The target is the chaperone protein TorD from Methanosarcinales.

Target sequence: MEKEFYKILSLVFHKPDREFTSYLRDGFIEDVKFLNEAVVSGFSTFLNENRKKDDEKFYEMLAVEYTRLFTTAIPQVPCPPYESMYREDVIMGHSTLSVLDFYNRAGLNVIEKFHDLPDHVAVELEFLYYLTENGFSAQHDSFMKEHFSKWVPKFCEDVKQNDRIGFYGHAAVILKDFINVENMNKE

Starting binder: MYKLEIKLFDEDGEYLELIIDYTKEELRNYEFLKELVEAFEEFFKYAKSKGFSSGVEINFSED

Predicted complex (target, then binder):
């Protein structure tokens, strides 16, 4: 269950394509319904509010908002999705290398789904999924403490404040709350 | 084979671009990524000094 959370949120914060937005309309709610009722309700509300959009308009809405929030906006990107931007104010910093070192020490010849820099939020989520799936609890807790929790709560705050369509902001609230629970339950 | 494209924008929407080709093996190679970090640091400094600090676009592609 916990690893499914990481996998699903990794998909959410990855650049959407038409396959992903089709999945949102078919299968996504079933896949998240075991998390808790509040999580499901917020996503269901979003999908209901947009039910009358055809598939192309639905895709365009998410793709445009993703680009605005995370990729390109004038005068600046509201929510840069890279750890190094929050910790070092640069793309590809020392935290990028430190994250990669974590991946290599975990034996990650299996990250063949890398479609972004190692310290992208979706990639770090996929790494947490990998660690949970393989029972690497100590490495999971270290990575959460030393990397993921150091910046992702602030990223989530930025997404919540800047999201105009509701989807990404809802996902961000859920992710931030999850990190808080993980940190309180840790050890 | 993968391609990484980074664009850094100014306030007018003009941009500077860095393009790097790499393999899956290189992306997992710490020394390779370390060299990329150093190169991007220089590119980023240059771009900011010329006013290209208003936006970033990062694109990964395969094939």
């Amino acid at each position: 269950m916990e690893k499914e959370f990481y996998k699903i949120l990794s998909l959410v914060f990855h650049k959407p394509d038409r396959e992903f937005t089709s999945y949102l309309r078919d299968g996504f709610i079933e896949d998240v319904k075991f998390l808790n009722e509040a999580v499901v309700s917020g996503f269901s509300t979003f999908l209901n509010e947009n039910r009358k959009k055809d598939d192309e308009k639905f895709y365009e809405m998410l793709a445009v908002e993703y680009t605005r929030l995370f990729t390109t906006a004038i005068p600046q990107v509201p929510c840069p999705p890279y750890e190094s931007m929050y910790r070092e104010d640069v793309i590809m910093g020392h935290s990028t290398l430190s994250v990669l070192d974590f991946y290599n020490r975990a034996g990650l010849n299996v990250i063949e789904k890398f479609h972004d820099l190692p310290d992208h939020v979706a990639v770090e989520l996929e790494f947490l999924y990998y660690l949970t799936e393989n029972g690497f609890s100590a490495q999971h807790d270290s990575f959460m403490k030393e990397h993921f929790s150091k910046w992702v709560p602030k990223f989530c705050e930025d997404v919540k404040q800047n999201d105009r369509i509701g989807f990404y902001g809802h996902a961000a609230v859920i992710l931030k709350d999850f990190i808080n629970v993980e940190n309180m339950n840790k050890e | 084979m993968y391609k990484l494209e980074i664009k850094l924008f100014d306030e007018d929407g003009e941009y500077l671009e860095l393009i790097i080709d790499y393999t899956k093996e290189e992306l997992r190679n710490y020394e390779f990524l370390k060299e990329l970090v150093e190169a991007f640091e220089e590119f980023f400094k240059y771009a900011k000094s010329k006013g290209f600090s208003s936006g970033v676009e990062i694109n990964f592609s395969e094939d």

All structures and binding outcomes here are computational predictions, and none has been measured.

The first candidate was Y30P, and its predicted effect was to reduce target engagement relative to the starting design. Tyr30, in the binder's second helix, had rested against the target's Leu97. With proline there, the complex could not be modelled with confidence. Proline lacks both the aromatic ring and a backbone NH, so a lost contact or a disturbed helix could be responsible. The starting sequence remained the working design.

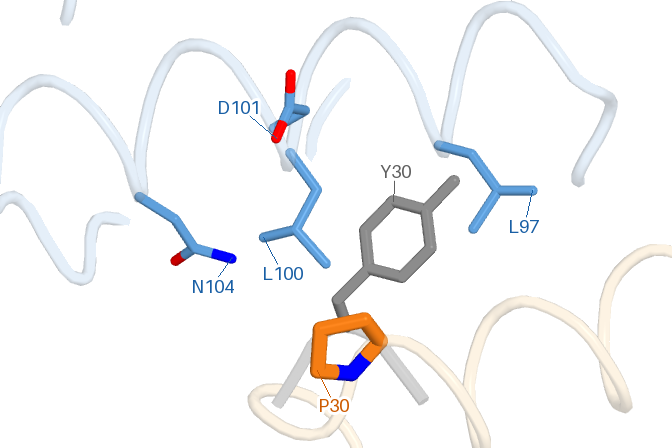
Y30P beside target Leu97, Leu100, Asp101 and Asn104, with the old side chain in gray, the new one in orange and target residues in blue. Throughout, dashed lines are the polar contacts of just the one model drawn; only those that persist from model to model count as bonds in the text.

R28F/V56I was likely beneficial for binding, according to the prediction. In the binder's first helix, Arg28 had hydrogen-bonded to the backbone of target Asn109, whereas Phe28 settled among the target's Leu100, Tyr103, Phe114 and Pro118. On the third strand, binder position 56 shifted its side-chain contact from target Val77 to Met85. Covering a hydrophobic patch with a ring is an appealing explanation, but the two replacements were not tested separately. Both entered the working design.

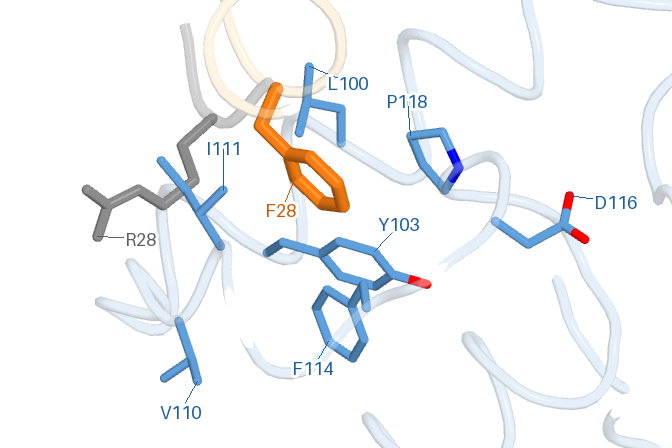
R28F among target Leu100, Tyr103, Phe114 and Pro118.

With E25D/E41N applied, binding was predicted to go down, and the pair was dropped. The binder's helical Glu25 and Glu41 had only grazed target Ile111 and His94, respectively, and their shorter successors made no lasting contact. Binder Lys24 gained a salt bridge to target Glu112, but Phe28, Val37 and Phe60 lost their respective contacts with the target's Phe114, His94 and Leu117. Those indirect losses may have outweighed the new charge pair.

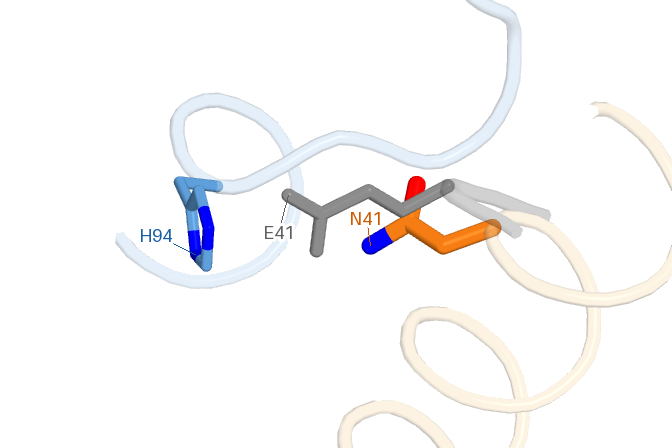
E41N next to target His94.

The computed effect of I6V/E57N was improved engagement, making this the working design. Val6, on the binder's first strand, kept the contact with target Ile91 despite being one carbon smaller. On the third strand, Asn57 still lay against target Thr72 and added a hydrogen bond to the backbone of Ala73. Binder Phe28 also traded target Pro118 for Ile111. An amide can donate a hydrogen bond where a carboxylate cannot, which may suit this target loop, though either replacement could have contributed.

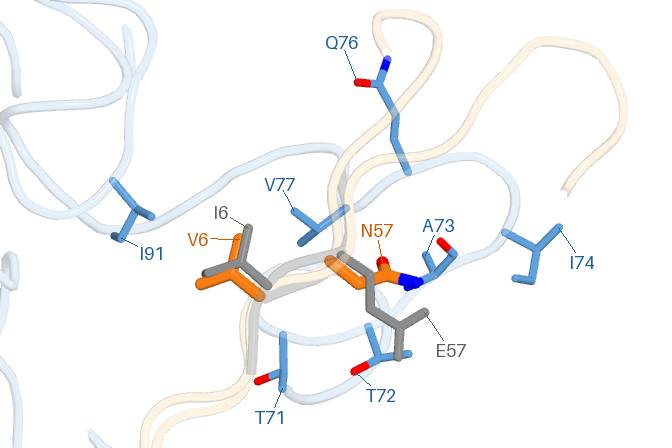
E57N and I6V with target Thr72, Ala73 and Ile91.

Y22W/G55T was predicted to be detrimental relative to the working design. Trp22, on the binder's second strand, turned glancing contacts with target Met92 and Leu117 into fuller ones. Thr55 reached target Pro75 and Gln76 and hydrogen-bonded to the Pro75 backbone. However, neighbouring binder Ile56 lost its main-chain hydrogen bond to target Val77. One reading is that this backbone pairing was worth more than the added side-chain contacts.

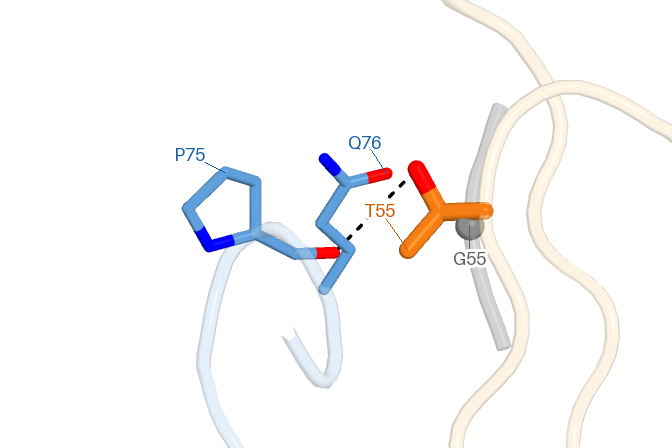
G55T alongside target Pro75 and Gln76.

When F44V/F60R was applied, modelled binding fell sharply. Phe44, in the binder's second helix, had covered target Val90 and Ile91, while valine scarcely reached Val90. Arg60 gave up target Leu117 but formed a salt bridge with Asp116 and a hydrogen bond to the His115 backbone. Binder Asn59 also lost target Thr71. Uncovering the hydrophobic loop residues is a plausible cause, although this pair alone could not assign the blame. Neither replacement was kept.

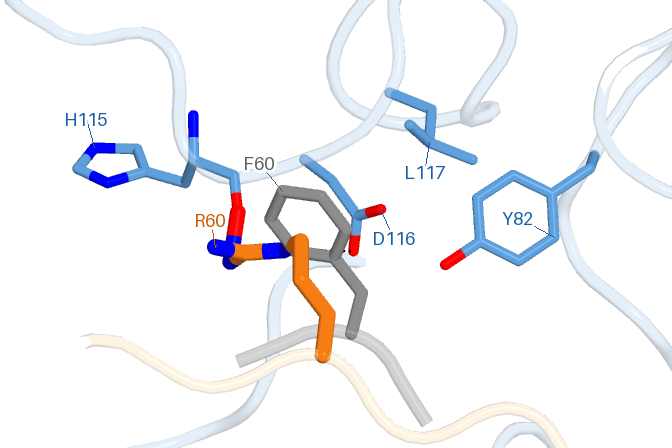
F60R with target Tyr82, His115, Asp116 and Leu117.

For V6A/L33F, predicted engagement was greatly reduced relative to the working design. Ala6 was almost out of reach of target Ile91. In the binder's second helix, Phe33 kept target Met92 and Leu100, lost Leu97, and added Thr96, Leu117 and Pro118. Alanine may have left a cavity, or the ring may have crowded a site that leucine already fitted. Touching more of the target was not enough.

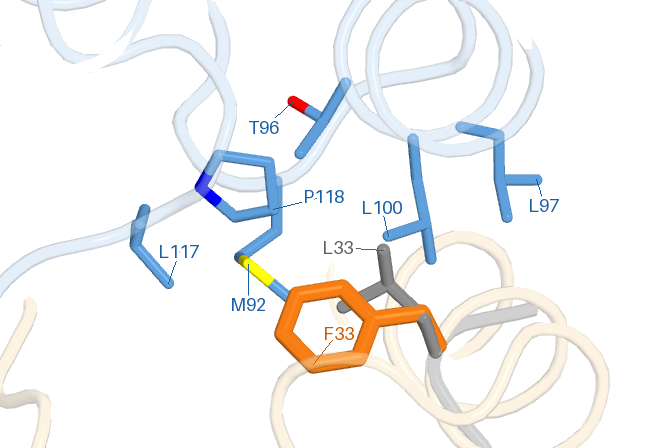
L33F among target Met92, Thr96, Leu97, Leu100, Leu117 and Pro118.

K24P/L33I was likely neutral for binding, by the prediction, so the working design stood. Ile33 met the same target residues as leucine had: Met92, Leu97 and Leu100. In the first helix, Pro24 gave up lysine's contacts with target Ile111 and Glu112, including a hydrogen bond to the Glu112 backbone, while binder Phe28 picked up target Asn109 and Val110. Either the lysine contributed little or the gains offset its loss.

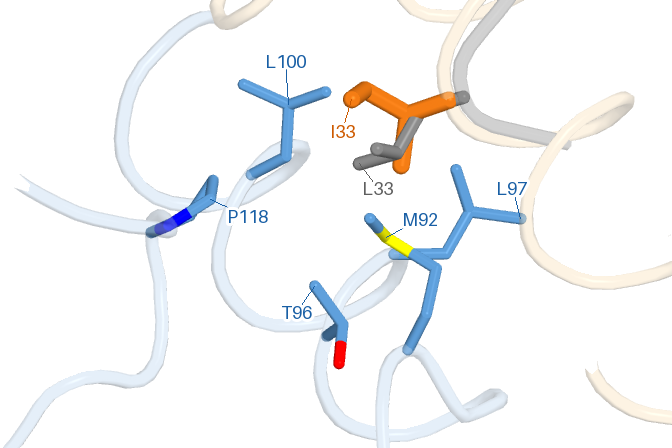
L33I facing target Met92, Leu97 and Leu100.

With F40D/G55Q in place, binding was expected to drop, and the candidate was set aside. Asp40, in the binder's second helix, still touched target Ile91 and Met92, but it put a charge where an aromatic ring had met nonpolar side chains. Stripping water from a carboxylate is costly, which may explain the result. Gln55 added contact with target Pro75 and Gln76, as threonine had, and binder Val37 lost target His94. Losing the flexibility of Gly55 could also have mattered.

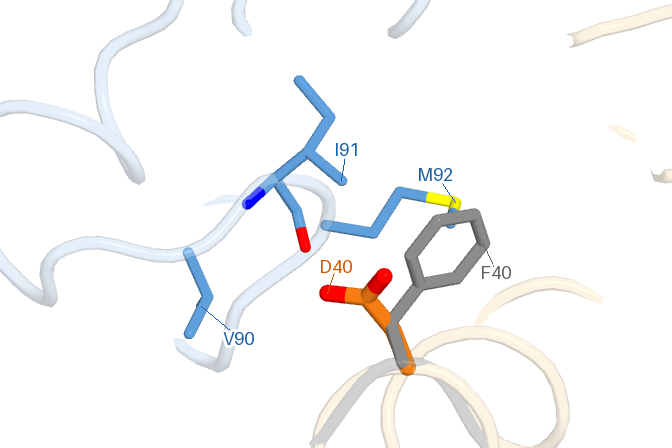
F40D beside target Val90, Ile91 and Met92.

F28M/F60K left computed engagement comparable to that of the working design and was not adopted. Phe28 had sat against target Leu100, Ile111 and Phe114, whereas methionine only brushed that region. Lys60 kept target His115 and Asp116, lost Leu117, and hydrogen-bonded to the His115 backbone. The thinner packing makes the tie hard to explain from contacts, unless one replacement compensated for the other.

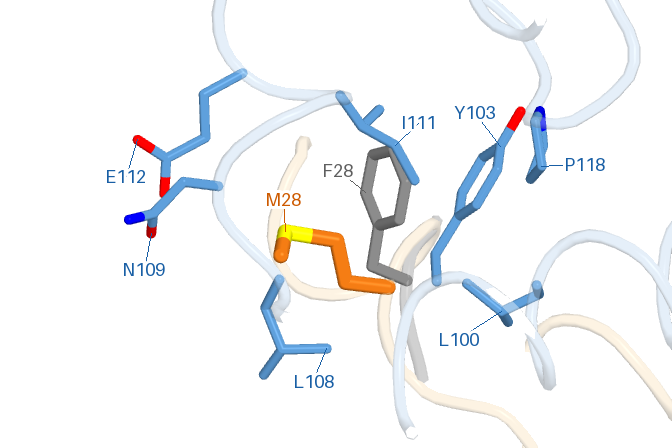
F28M near target Leu100, Leu108, Asn109 and Ile111.

L33I/N59D was predicted to be neutral, leaving the working design unchanged. Ile33 again preserved the contacts with target Met92, Leu97 and Leu100, which suggests that this site accepts either isomer. On the third strand, Asp59 only skimmed target Thr71 and Thr72, where asparagine had leaned on Thr71. Binder Phe9 gained a contact with target Pro75.

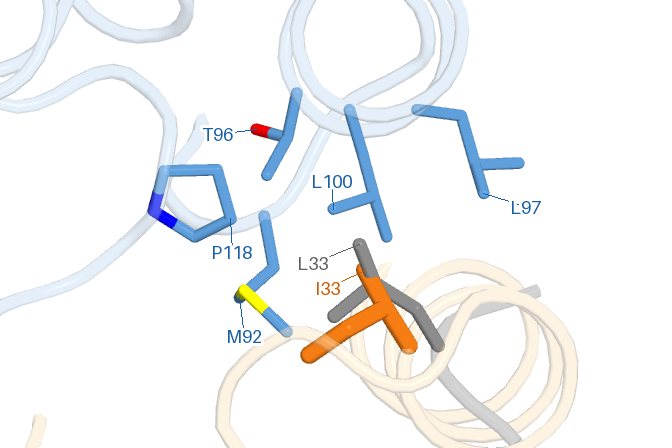
L33I with target Met92, Thr96, Leu97, Leu100 and Pro118.

When Y30R was applied, predicted binding stayed flat, and Tyr30 was retained. Arginine exchanged the contact with target Leu97 for a salt bridge to Asp101, while binder Lys24 lost its hydrogen bond to the target's Glu112 backbone. Since the ring could be replaced here, the earlier proline result may reflect backbone disruption or the lack of a substitute interaction.

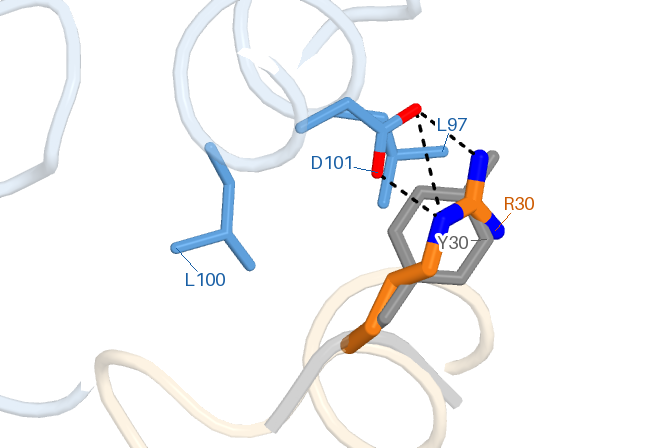
Y30R near target Leu97, Leu100 and Asp101.

The modelled effect of V37I was reduced engagement, so valine stayed. Both side chains, from the binder's second helix, touched target Met92, Gly93, His94 and Leu97, so the contacts do not explain the difference. The helix may lie too close to the target around Gly93 to fit another carbon comfortably.

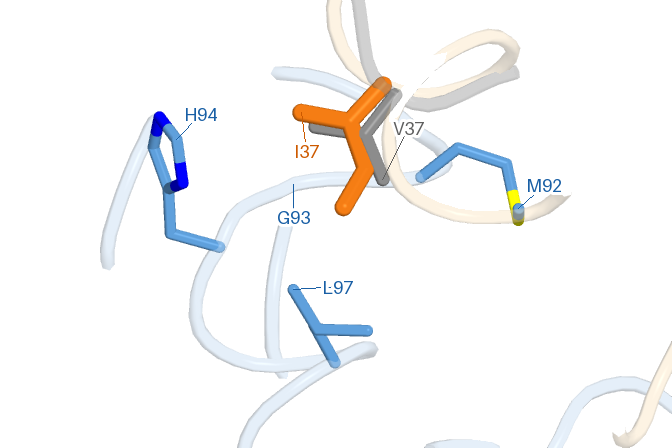
V37I against target Met92, Gly93, His94 and Leu97.

L4Y/F28L was predicted to be strongly detrimental and was discarded. On the binder's first strand, Tyr4 kept target Leu117, reached Tyr82 and Ile91, and hydrogen-bonded to Tyr82 and Asp116. Leu28 held on to target Ile111 but lost Leu100 and Phe114. Binder Asn59 and Phe60 also lost target Thr71 and Leu117, respectively. Methionine at position 28 had been tolerated in another pair, so losing the ring may not be the whole story, and the bulky tyrosine may have displaced the third strand.

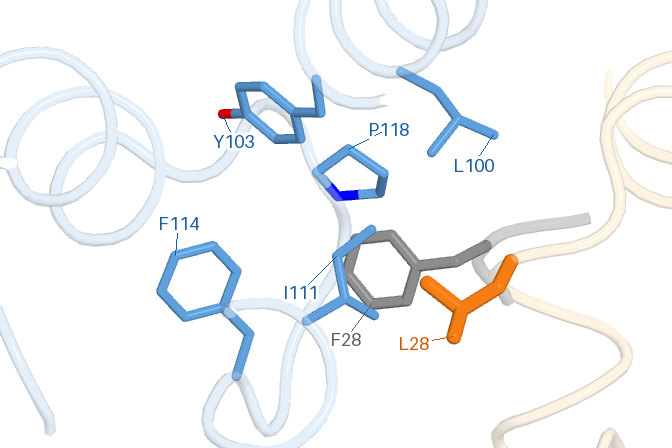
F28L among target Leu100, Tyr103, Ile111 and Phe114.

With K24Y/F60R applied, computed binding held level, and the working design was kept. Tyr24 left target Ile111 and Glu112 for Val110, Phe114 and His115, hydrogen-bonding to the backbone of the latter two. Arg60 again lost target Leu117 and formed a salt bridge with Asp116. The new polar contacts may only have repaid what was lost. This tolerance of Arg60 also points toward F44V as the likelier cause of the large drop with F44V/F60R.

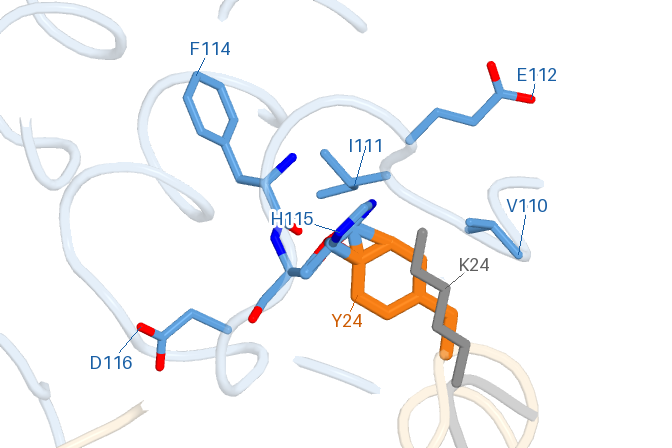
K24Y beside target Val110, Glu112, Phe114 and His115.

The predicted effect of K24V/K48R was improved engagement, and both replacements were carried forward. Val24 exchanged lysine's contacts with target Ile111 and Glu112 for a nonpolar one with Val110, which binder Phe28 now touched too. In the second helix, Arg48 kept lysine's salt bridge to target Asp89 and the hydrogen bond to its backbone, and lay more fully against that residue. The broad guanidinium group, the compact valine or both could have helped.

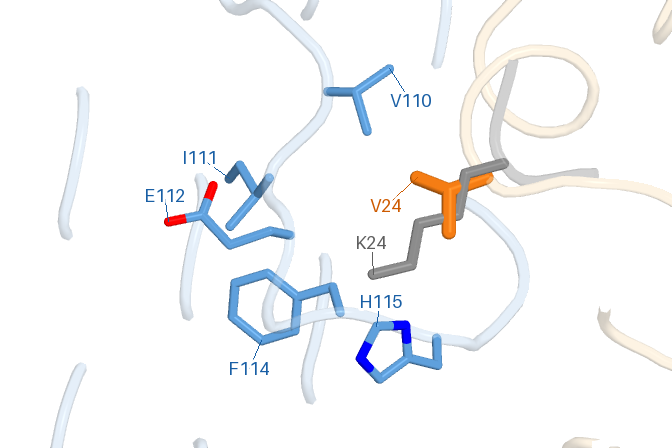
K24V near target Val110, Ile111 and Glu112.

F60I was likely beneficial in the prediction and joined the working design. Phe60, on the third strand, had by now been touching target His115 and Asp116, while isoleucine touched only Asp116. Binder Tyr22, however, gained a hydrogen bond to the backbone of target His115. The smaller side chain may have let that loop settle closer, and its beta-branching generally suits a strand.

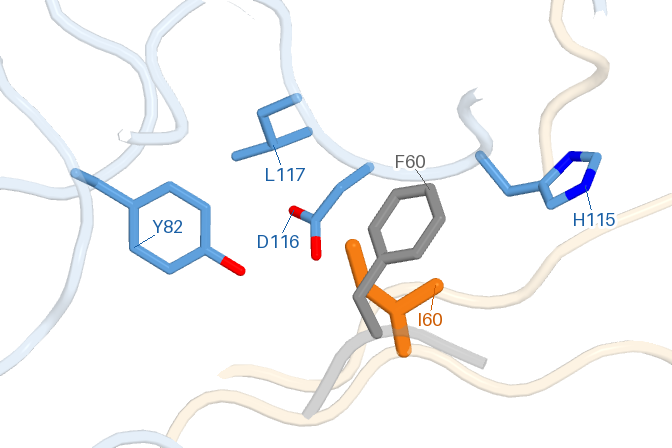
F60I with target Tyr82, His115, Asp116 and Leu117.

That candidate was the best overall. It carried I6V/K24V/R28F/K48R/V56I/E57N/F60I, had a confidently modelled interface, and was predicted to bind far better than the starting design.

Final binder: MYKLEVKLFDEDGEYLELIIDYTVEELFNYEFLKELVEAFEEFFKYARSKGFSSGININISED

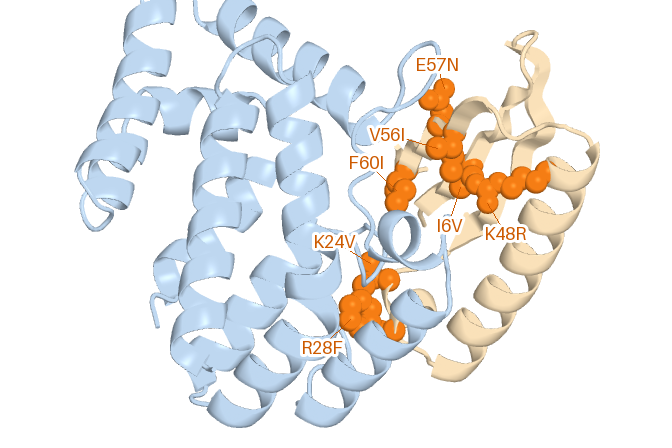
The whole final complex, with the target in pale blue, the binder in pale orange and side chains that differ from the start as orange spheres.

The predictions favored a hydrophobic binder face over the target's Val90, Ile91, Met92, Leu97 and Leu100. On the binder, that meant leucine or isoleucine at 33, valine at 6 and 37, and phenylalanine at 40 and 44. Phe28 extended this face toward target Tyr103, Val110 and Ile111, while binder position 30 accepted either tyrosine or arginine.

Around that core, they favored a third strand whose Ile56 and Ile58 made main-chain hydrogen bonds to target Val77 and Thr71, with binder Asn57 bonding to the target's Ala73 backbone. Isoleucine was preferred to phenylalanine at binder position 60. Val24 and Arg48, the latter paired with target Asp89, were favored together.

The clearest things to avoid in the binder were proline at 30 and isoleucine at 37, each tested alone. Paired replacements, with less certainty, argued against shrinking Phe44 or Val6, putting a charge at 40, adding large rings at 4, 22 or 33, shortening Glu25 and Glu41, or replacing Gly55. Several of those candidates gained contacts and still lost predicted binding, so a new contact is best judged alongside the packing and backbone bonds it might disturb.